The starting design is a 114-residue nanobody with no reliably modelled way of sitting on its target, an ASPIC/UnbV domain-containing protein from Geodia barretti. All structures and binding effects here are computed rather than measured, and they may be mistaken.

Target sequence: MGPVFVWMNGGGENHWVTLVLKGRMGVDGTGSNADAVGARVHLNAGGRTQVQEVRAGSSYLSMDSIALEFGIGTAVMVDEIEVRWPSGRIQVIEDVPADQVVAIEEPGS

Starting design: QVQLQESGGGLVQAGGSLRLSCAASGSGVDFDVMGWYRQAPGKQREFVAISIGERTKYAGSVKGRFTISRDNAKNTVYLQMNSLEPEDTAVYYCNVPDGVGSYWGQGTQVTVSA

In silico complex, binder last:
Amino acid sequence: MGPVFVWMNGGGENHWVTLVLKGRMGVDGTGSNADAVGARVHLNAGGRTQVQEVRAGSSYLSMDSIALEFGIGTAVMVDEIEVRWPSGRIQVIEDVPADQVVAIEEPGS
Amino acid sequence: QVQLQESGGGLVQAGGSLRLSCAASGSGVDFDVMGWYRQAPGKQREFVAISIGERTKYAGSVKGRFTISRDNAKNTVYLQMNSLEPEDTAVYYCNVPDGVGSYWGQGTQVTVSA
Repeated sequence: MGPVFVWMNGGGENHWVTLVLKGRMGVDGTGSNADAVGARVHLNAGGRTQVQEVRAGSSYLSMDSIALEFGIGTAVMVDEIEVRWPSGRIQVIEDVPADQVVAIEEPGS
Repeated sequence: QVQLQESGGGLVQAGGSLRLSCAASGSGVDFDVMGWYRQAPGKQREFVAISIGERTKYAGSVKGRFTISRDNAKNTVYLQMNSLEPEDTAVYYCNVPDGVGSYWGQGTQVTVSA
């Protein structure tokens, strides 16, 4: 019986960004719902575009559905974040350094 | 606007422990997201740990040794630092994200001697 353990390549120094979206309903009673359920995010980093949507009502294993986590590989910066709010508003944020949480509030009128 | 007050830094020998505190006050910002960054001499500020509602996230270099926790009644976040190493020597800053920018505390020095 030979060895069972194989040499593992670590995940390396992969970078990340986490987005926490806050709709205006939780601020001034207008616009998108406070937890931004239904918001759709297009994130461009490292020559790739990733898309995620804020979902509600997830299982026990998805307790943090209000935060969107993006792995961006070796990129140290996100080139663009486009938020398509449930209200219909489009918000763009550019040149975001990696390895942080970004709190994104829906713009007011 | 927002004020952040760090405390708990100091000098400790390797293997020791420290507990940092950061009390937040002010208006216009949601304190459900609070975290810690650090800056060693000659280096850029780097992420340490953050509390996002009921979730936590840690830098790989501190995972298993540091624990972030919070007291929501006091808008206070804590960083329990165990098994400290000389490489943990830095000024530690409390952070409340606000878009790409952030509110930062004044910093508290942590020095870990060999």

Residues are numbered sequentially along each chain, not by an antibody scheme. Every edit is to the binder, and each variant is built from and compared with the incumbent, the best design so far.

Is Ile52→Val predicted to weaken or strengthen the binder's grip on the target?

Result: Neither, the predicted grip is essentially unchanged. Trimming a carbon from this CDR2 side chain leaves the binder's placement unresolved, so the starting design remains the incumbent.

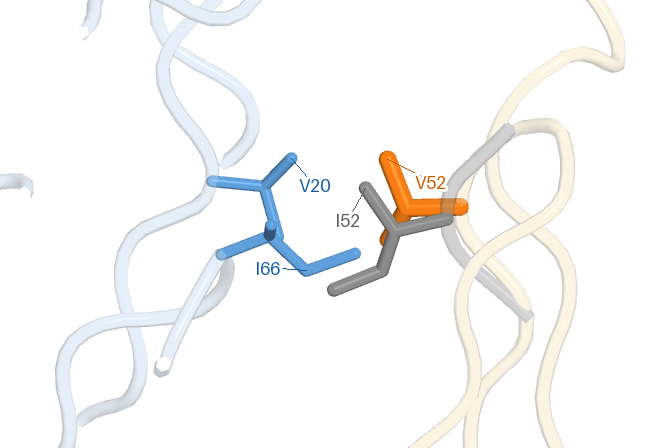
Ile52→Val is shown with the old side chain in gray, the new one in orange, and target Val20 and Ile66 in blue. Only one of the repeated predictions is pictured each time, with dashes for its possible hydrogen bonds; the text follows the consensus of the predictions, so the two can differ.

Does the Ile50→Leu variant enhance predicted binding?

Result: No, predicted binding is about the same. This CDR2 edit moves a branch point while preserving size and hydrophobicity. No dependable binding position emerges, and Ile50 stays.

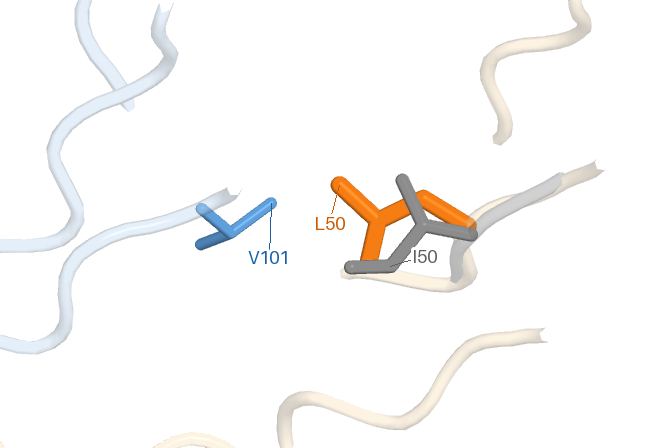
Ile50→Leu is shown with target Val101.

Does the Ile50→Phe/Ile52→Met/Lys57→Ala variant weaken or strengthen the modelled association?

Result: It does neither in the model. CDR2 gains an aromatic ring and a flexible methionine and loses a positive charge, yet the binder's position stays uncertain. None of the edits is kept.

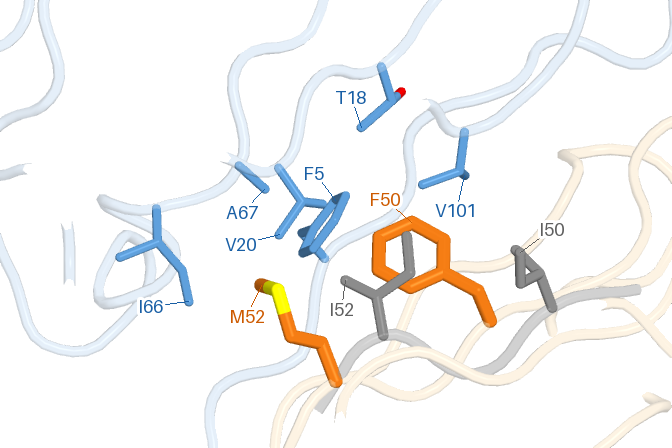
Ile50→Phe/Ile52→Met is shown with target Phe5, Thr18, Val20, Ile66, Ala67 and Val101.

Would Ile52→His/Arg55→Val/Asp98→Val be expected to loosen or tighten the grip?

Result: It loosens the predicted grip and is discarded. Neither design has a trustworthy placement, so contacts cannot explain the loss or divide it between the CDR2 edits and Asp98→Val in CDR3.

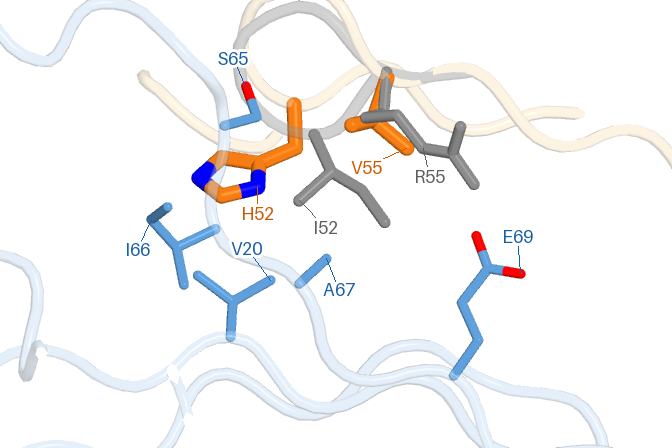
Ile52→His/Arg55→Val is shown with target Val20, Ser65, Ile66, Ala67 and Glu69.

Is the Pro97→Val variant predicted to enhance binding?

Result: No, it reduces predicted binding, and Pro97 stays. There are no reliable contacts to compare. Proline's ring restricts the backbone, so replacing it may cost CDR3 a useful shape.

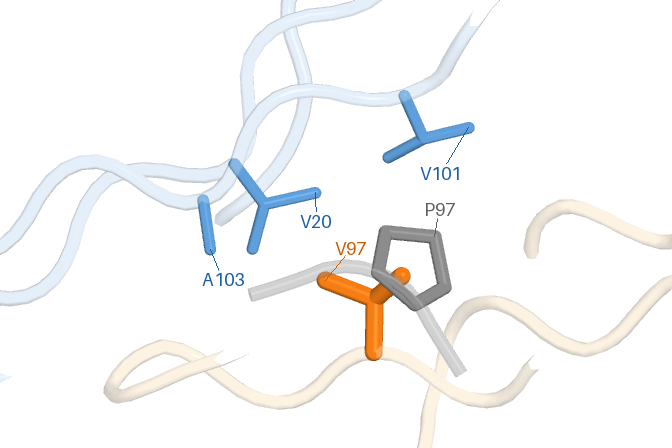
Pro97→Val is shown with target Val20, Val101 and Ala103.

Does the Ile52→Val/Glu54→Leu/Gly99→Val variant weaken or strengthen the computed association?

Result: It weakens the computed association and is dropped. Ile52→Val alone is neutral, which casts suspicion on the new hydrophobic residues at 54 in CDR2 and 99 in CDR3. With the binder still unsettled, the cause remains open.

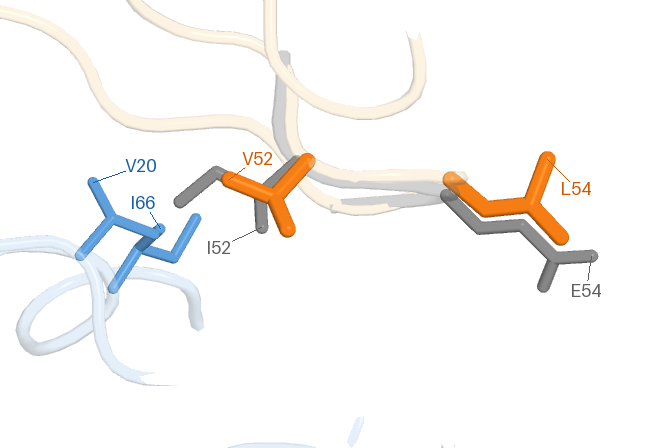
Ile52→Val/Glu54→Leu is shown with target Val20 and Ile66.

Does Arg55→Val on its own weaken or strengthen the predicted grip?

Result: It strengthens the predicted grip, and this variant becomes the incumbent. The binder now takes up a well-defined position, with Val55 of CDR2 resting against target Met63. A compact nonpolar side chain probably suits that helical methionine better than a long, charged arginine does. The earlier loss with Ile52→His/Arg55→Val/Asp98→Val therefore seems to depend on one or both of the accompanying edits.

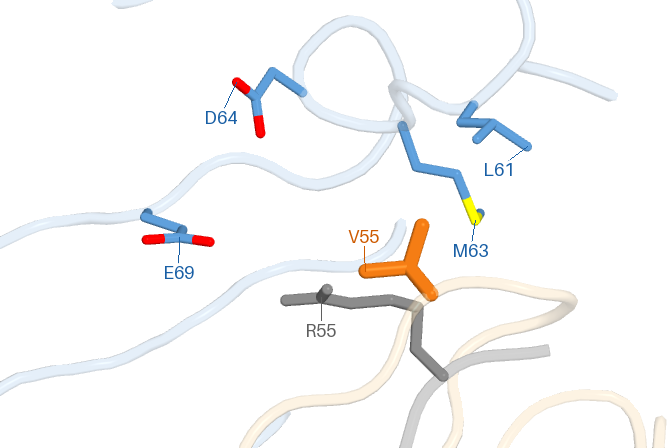
Arg55→Val is shown with target Leu61, Met63, Asp64 and Glu69.

Does the Lys57→Arg variant enhance modelled binding?

Result: No, it reduces modelled binding, so Lys57 stays. Either side chain makes a salt bridge from CDR2 to target Glu69, but with arginine the binder shifts. Its Val100 gains contact with target Ile93, while its Asp32 loses a salt bridge to target Lys22. The larger charged group may preserve the local pairing only at the expense of a distant one.

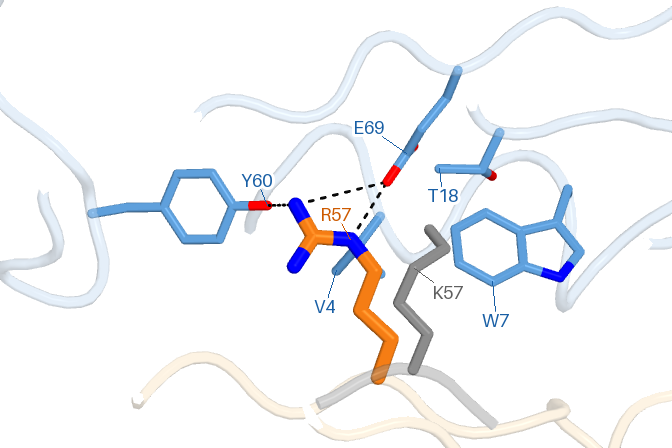
Lys57→Arg is shown with target Val4, Trp7, Thr18, Tyr60 and Glu69.

Is the Ile52→Gly/Asp98→Ile/Gly99→Ala variant predicted to weaken or strengthen the association?

Result: It greatly weakens the predicted association and is rejected. In the incumbent, Ile52 lies against target Val20 and Met63, Asp98 grazes target Ala103, and Gly99 forms a backbone-to-backbone hydrogen bond with that alanine. The variant no longer docks in any dependable way. Stripping away the hydrophobic side chain at 52 and restricting the backbone at 99 could both hurt, but no edit is isolated.

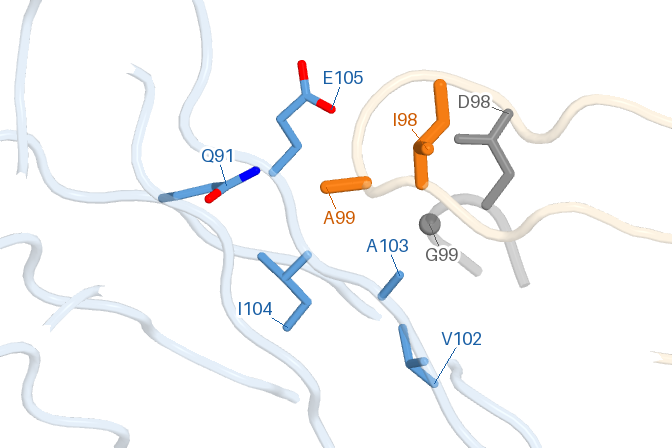
Asp98→Ile/Gly99→Ala is shown with target Gln91, Val102, Ala103, Ile104 and Glu105.

Would Asp98→Arg be expected to weaken or strengthen the grip?

Result: It strengthens the predicted grip, and Arg98 joins Val55 in the incumbent. Both the old and new CDR3 residues only brush target Ala103, so direct contacts do not explain the gain. A positive charge might be more welcome on a strand that carries target Glu105, although no salt bridge to it appears.

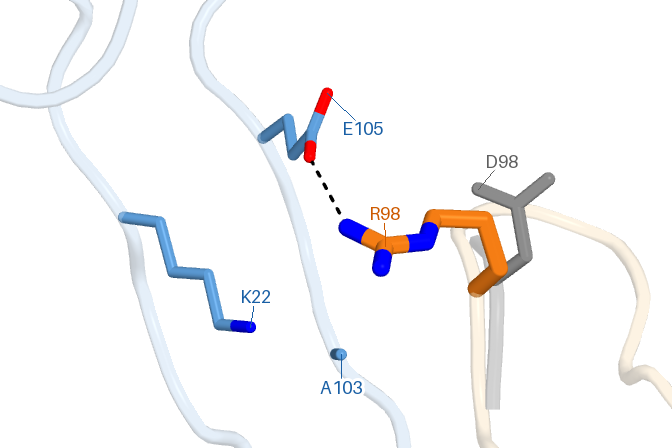
Asp98→Arg is shown with target Lys22, Ala103 and Glu105.

Does the Val33→Tyr variant enhance computed binding?

Result: No, it reduces computed binding, and Val33 stays. This CDR1 valine makes only glancing contact with target Val20, Lys22 and Val101, whereas tyrosine presses against target Val20 and Ala103. Closer contact need not mean a better fit, and the ring may be too bulky for this spot.

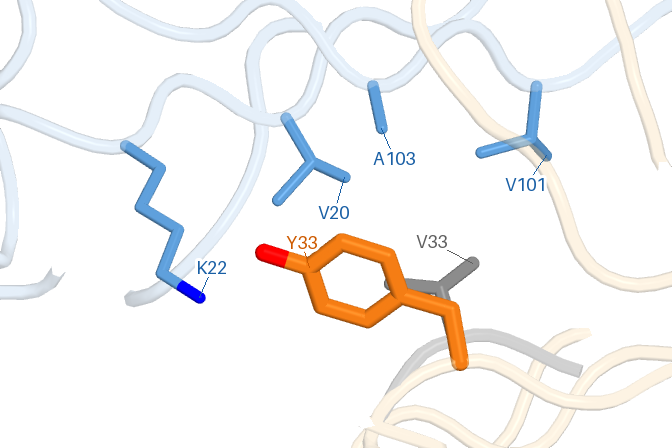
Val33→Tyr is shown with target Val20, Lys22, Val101 and Ala103.

Does the Val29→Pro/Gly99→Asn/Gly101→Ser variant weaken or strengthen the modelled association?

Result: It strengthens the modelled association, and all three edits enter the incumbent. Binder positions 29 in CDR1 and 101 in CDR3 have no consistent contact with the target before or after. Asn99 retains glycine's backbone hydrogen bond to target Ala103 and also leans on target Glu105, while binder Val100 gains its own backbone bond to Ala103.

CDR3 thus appears to pair more fully with the target strand. The edits might also help by making the loops less flexible, but none can be credited individually.

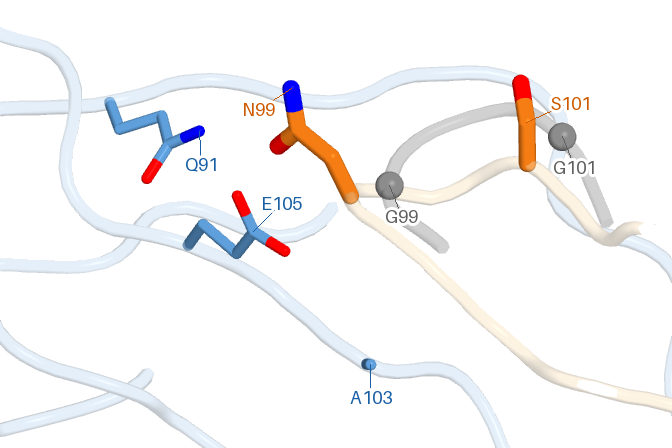
Gly99→Asn/Gly101→Ser is shown with target Gln91, Ala103 and Glu105.

Is Pro97→Ile predicted to loosen or tighten the grip?

Result: It loosens the predicted grip severely and is discarded. Pro97 just skims target Val101 and Ala103. Isoleucine sits more firmly on that valine, and the binder shifts, bringing its Val33 against target Val101 and its Val100 against target Ala103 and Glu105.

In exchange, binder Asp30 loses its salt bridge to target Lys22, binder Tyr37 its hydrogen bond to the backbone of target Val101, and binder Ile52 its contact with target Val20. The new packing apparently cannot repay those losses.

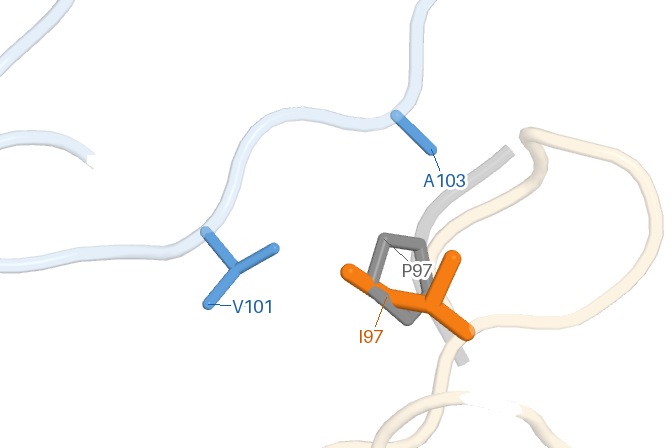
Pro97→Ile is shown with target Val101 and Ala103.

Is the Val55→Leu variant expected to enhance binding?

Result: No, predicted binding is essentially unaltered, and Val55 stays. In the incumbent, valine nestles among target Leu61, Ser62, Met63 and Ile66. Leucine keeps only the contacts with Met63 and Ile66, which suggests that covering these hydrophobic helix residues is what matters most here.

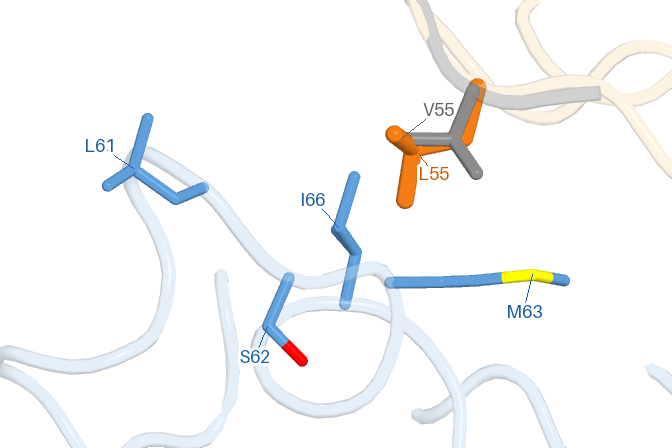
Val55→Leu is shown with target Leu61, Ser62, Met63 and Ile66.

Does the Val33→Thr/Val55→Trp/Asn99→Arg variant weaken or strengthen the predicted association?

Result: It sharply weakens the predicted association, and no edit is kept. Thr33, like valine, lightly touches target Val20 and Lys22. Trp55 stays on target Met63 but trades Leu61, Ser62 and Ile66 for Thr18, Ala67 and Glu69. Arg99 keeps the backbone bond to target Ala103 but lies against Ile93 instead of Glu105.

Elsewhere, binder Tyr37, Lys57 and Val100 lose their packing with target Gln100, Met63 and Ile93, respectively. The larger side chains may crowd out established contacts, though their separate effects are unknown.

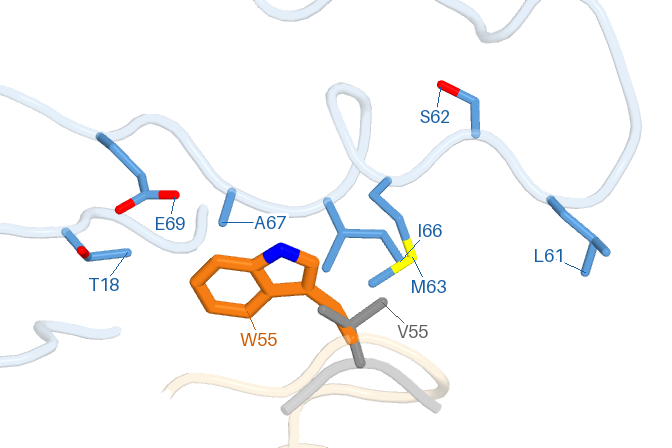
Val55→Trp is shown with target Thr18, Leu61, Ser62, Met63, Ile66, Ala67 and Glu69.

Does Pro97→Phe weaken or strengthen the computed grip?

Result: It weakens the computed grip drastically, so Pro97 stays. Proline's light contact with target Val101 and Ala103 gives way to a binder that cannot be reliably placed. Valine, isoleucine and phenylalanine all fare worse here, suggesting that proline's value lies in shaping CDR3 more than in supplying hydrophobic surface.

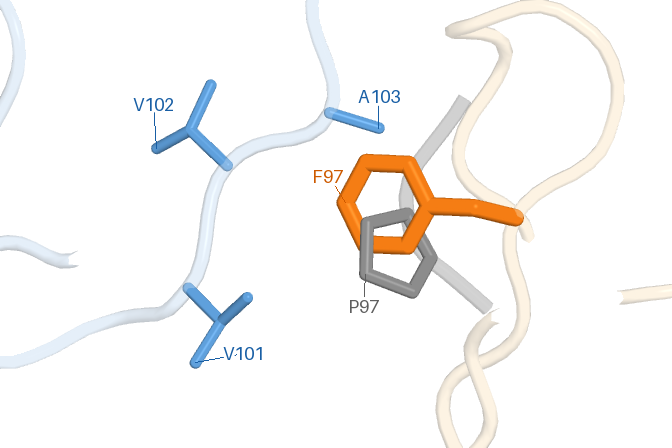
Pro97→Phe is shown with target Val101, Val102 and Ala103.

Does the Asp30→Trp variant enhance predicted binding?

Result: No, it reduces predicted binding, and Asp30 stays. This CDR1 aspartate forms a salt bridge with target Lys22, whereas tryptophan lies against target Lys22 and Glu105. Binder Asn99 gains a hydrogen bond to the backbone of target Glu105, but binder Val100 loses its backbone bond to target Ala103. The charge pair and the original strand pairing are probably worth more than their replacements.

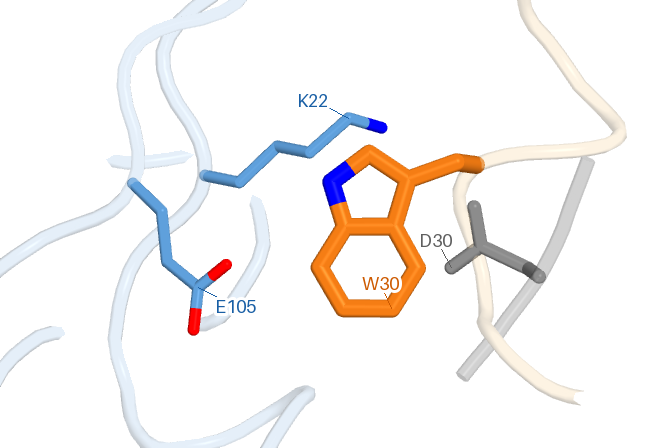
Asp30→Trp is shown with target Lys22 and Glu105.

The best design overall carries Val29→Pro/Arg55→Val/Asp98→Arg/Gly99→Asn/Gly101→Ser. It is predicted to bind far better than the starting design, and its interface is modelled with confidence.

Final design: QVQLQESGGGLVQAGGSLRLSCAASGSGPDFDVMGWYRQAPGKQREFVAISIGEVTKYAGSVKGRFTISRDNAKNTVYLQMNSLEPEDTAVYYCNVPRNVSSYWGQGTQVTVSA

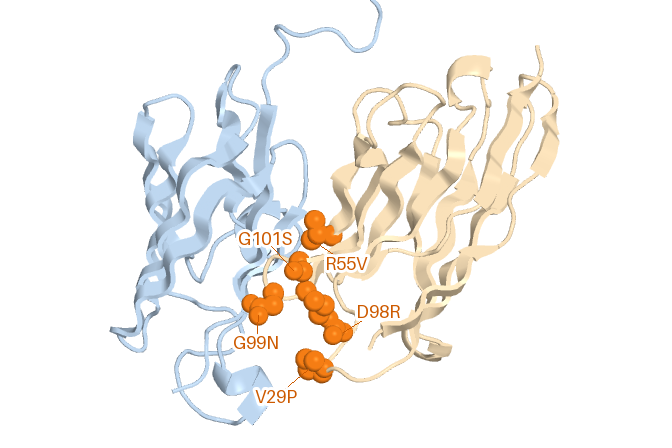
The whole final complex is shown with the target in pale blue, the binder in pale orange, and side chains that differ from the start as orange spheres.

The predictions favor a binder that covers this target's hydrophobic residues with moderately sized aliphatic side chains. In CDR2, Ile50 meets target Val101, Ile52 meets target Val20, Met63 and Ile66, and valine or leucine at 55 covers the same methionine and isoleucine. Framework aromatics extend the interface: Phe47 rests on target Trp16, while Tyr37 contacts target Gln100 and hydrogen-bonds to the backbone of target Val101.

They also favor complementary charges and backbone pairing. Binder Asp30 and Asp32 pair with target Lys22, and binder Lys57 pairs with target Glu69 while lying against Trp16 and Met63. In CDR3, Asn99 and Val100 bond to the backbone of target Ala103 and contact target Glu105 and Ile93, respectively. Just ahead of them in the loop, proline is preferred at 97, and arginine over aspartate at 98.

The predictions argue against replacing Pro97, putting arginine at 55 or 57, or introducing large aromatics at 30 or 33. Glycine at 52 and tryptophan at 55 are suspect too, though each appears only alongside other edits. Extra packing is not favored when it costs a salt bridge to target Lys22 or a hydrogen bond to the target's strand.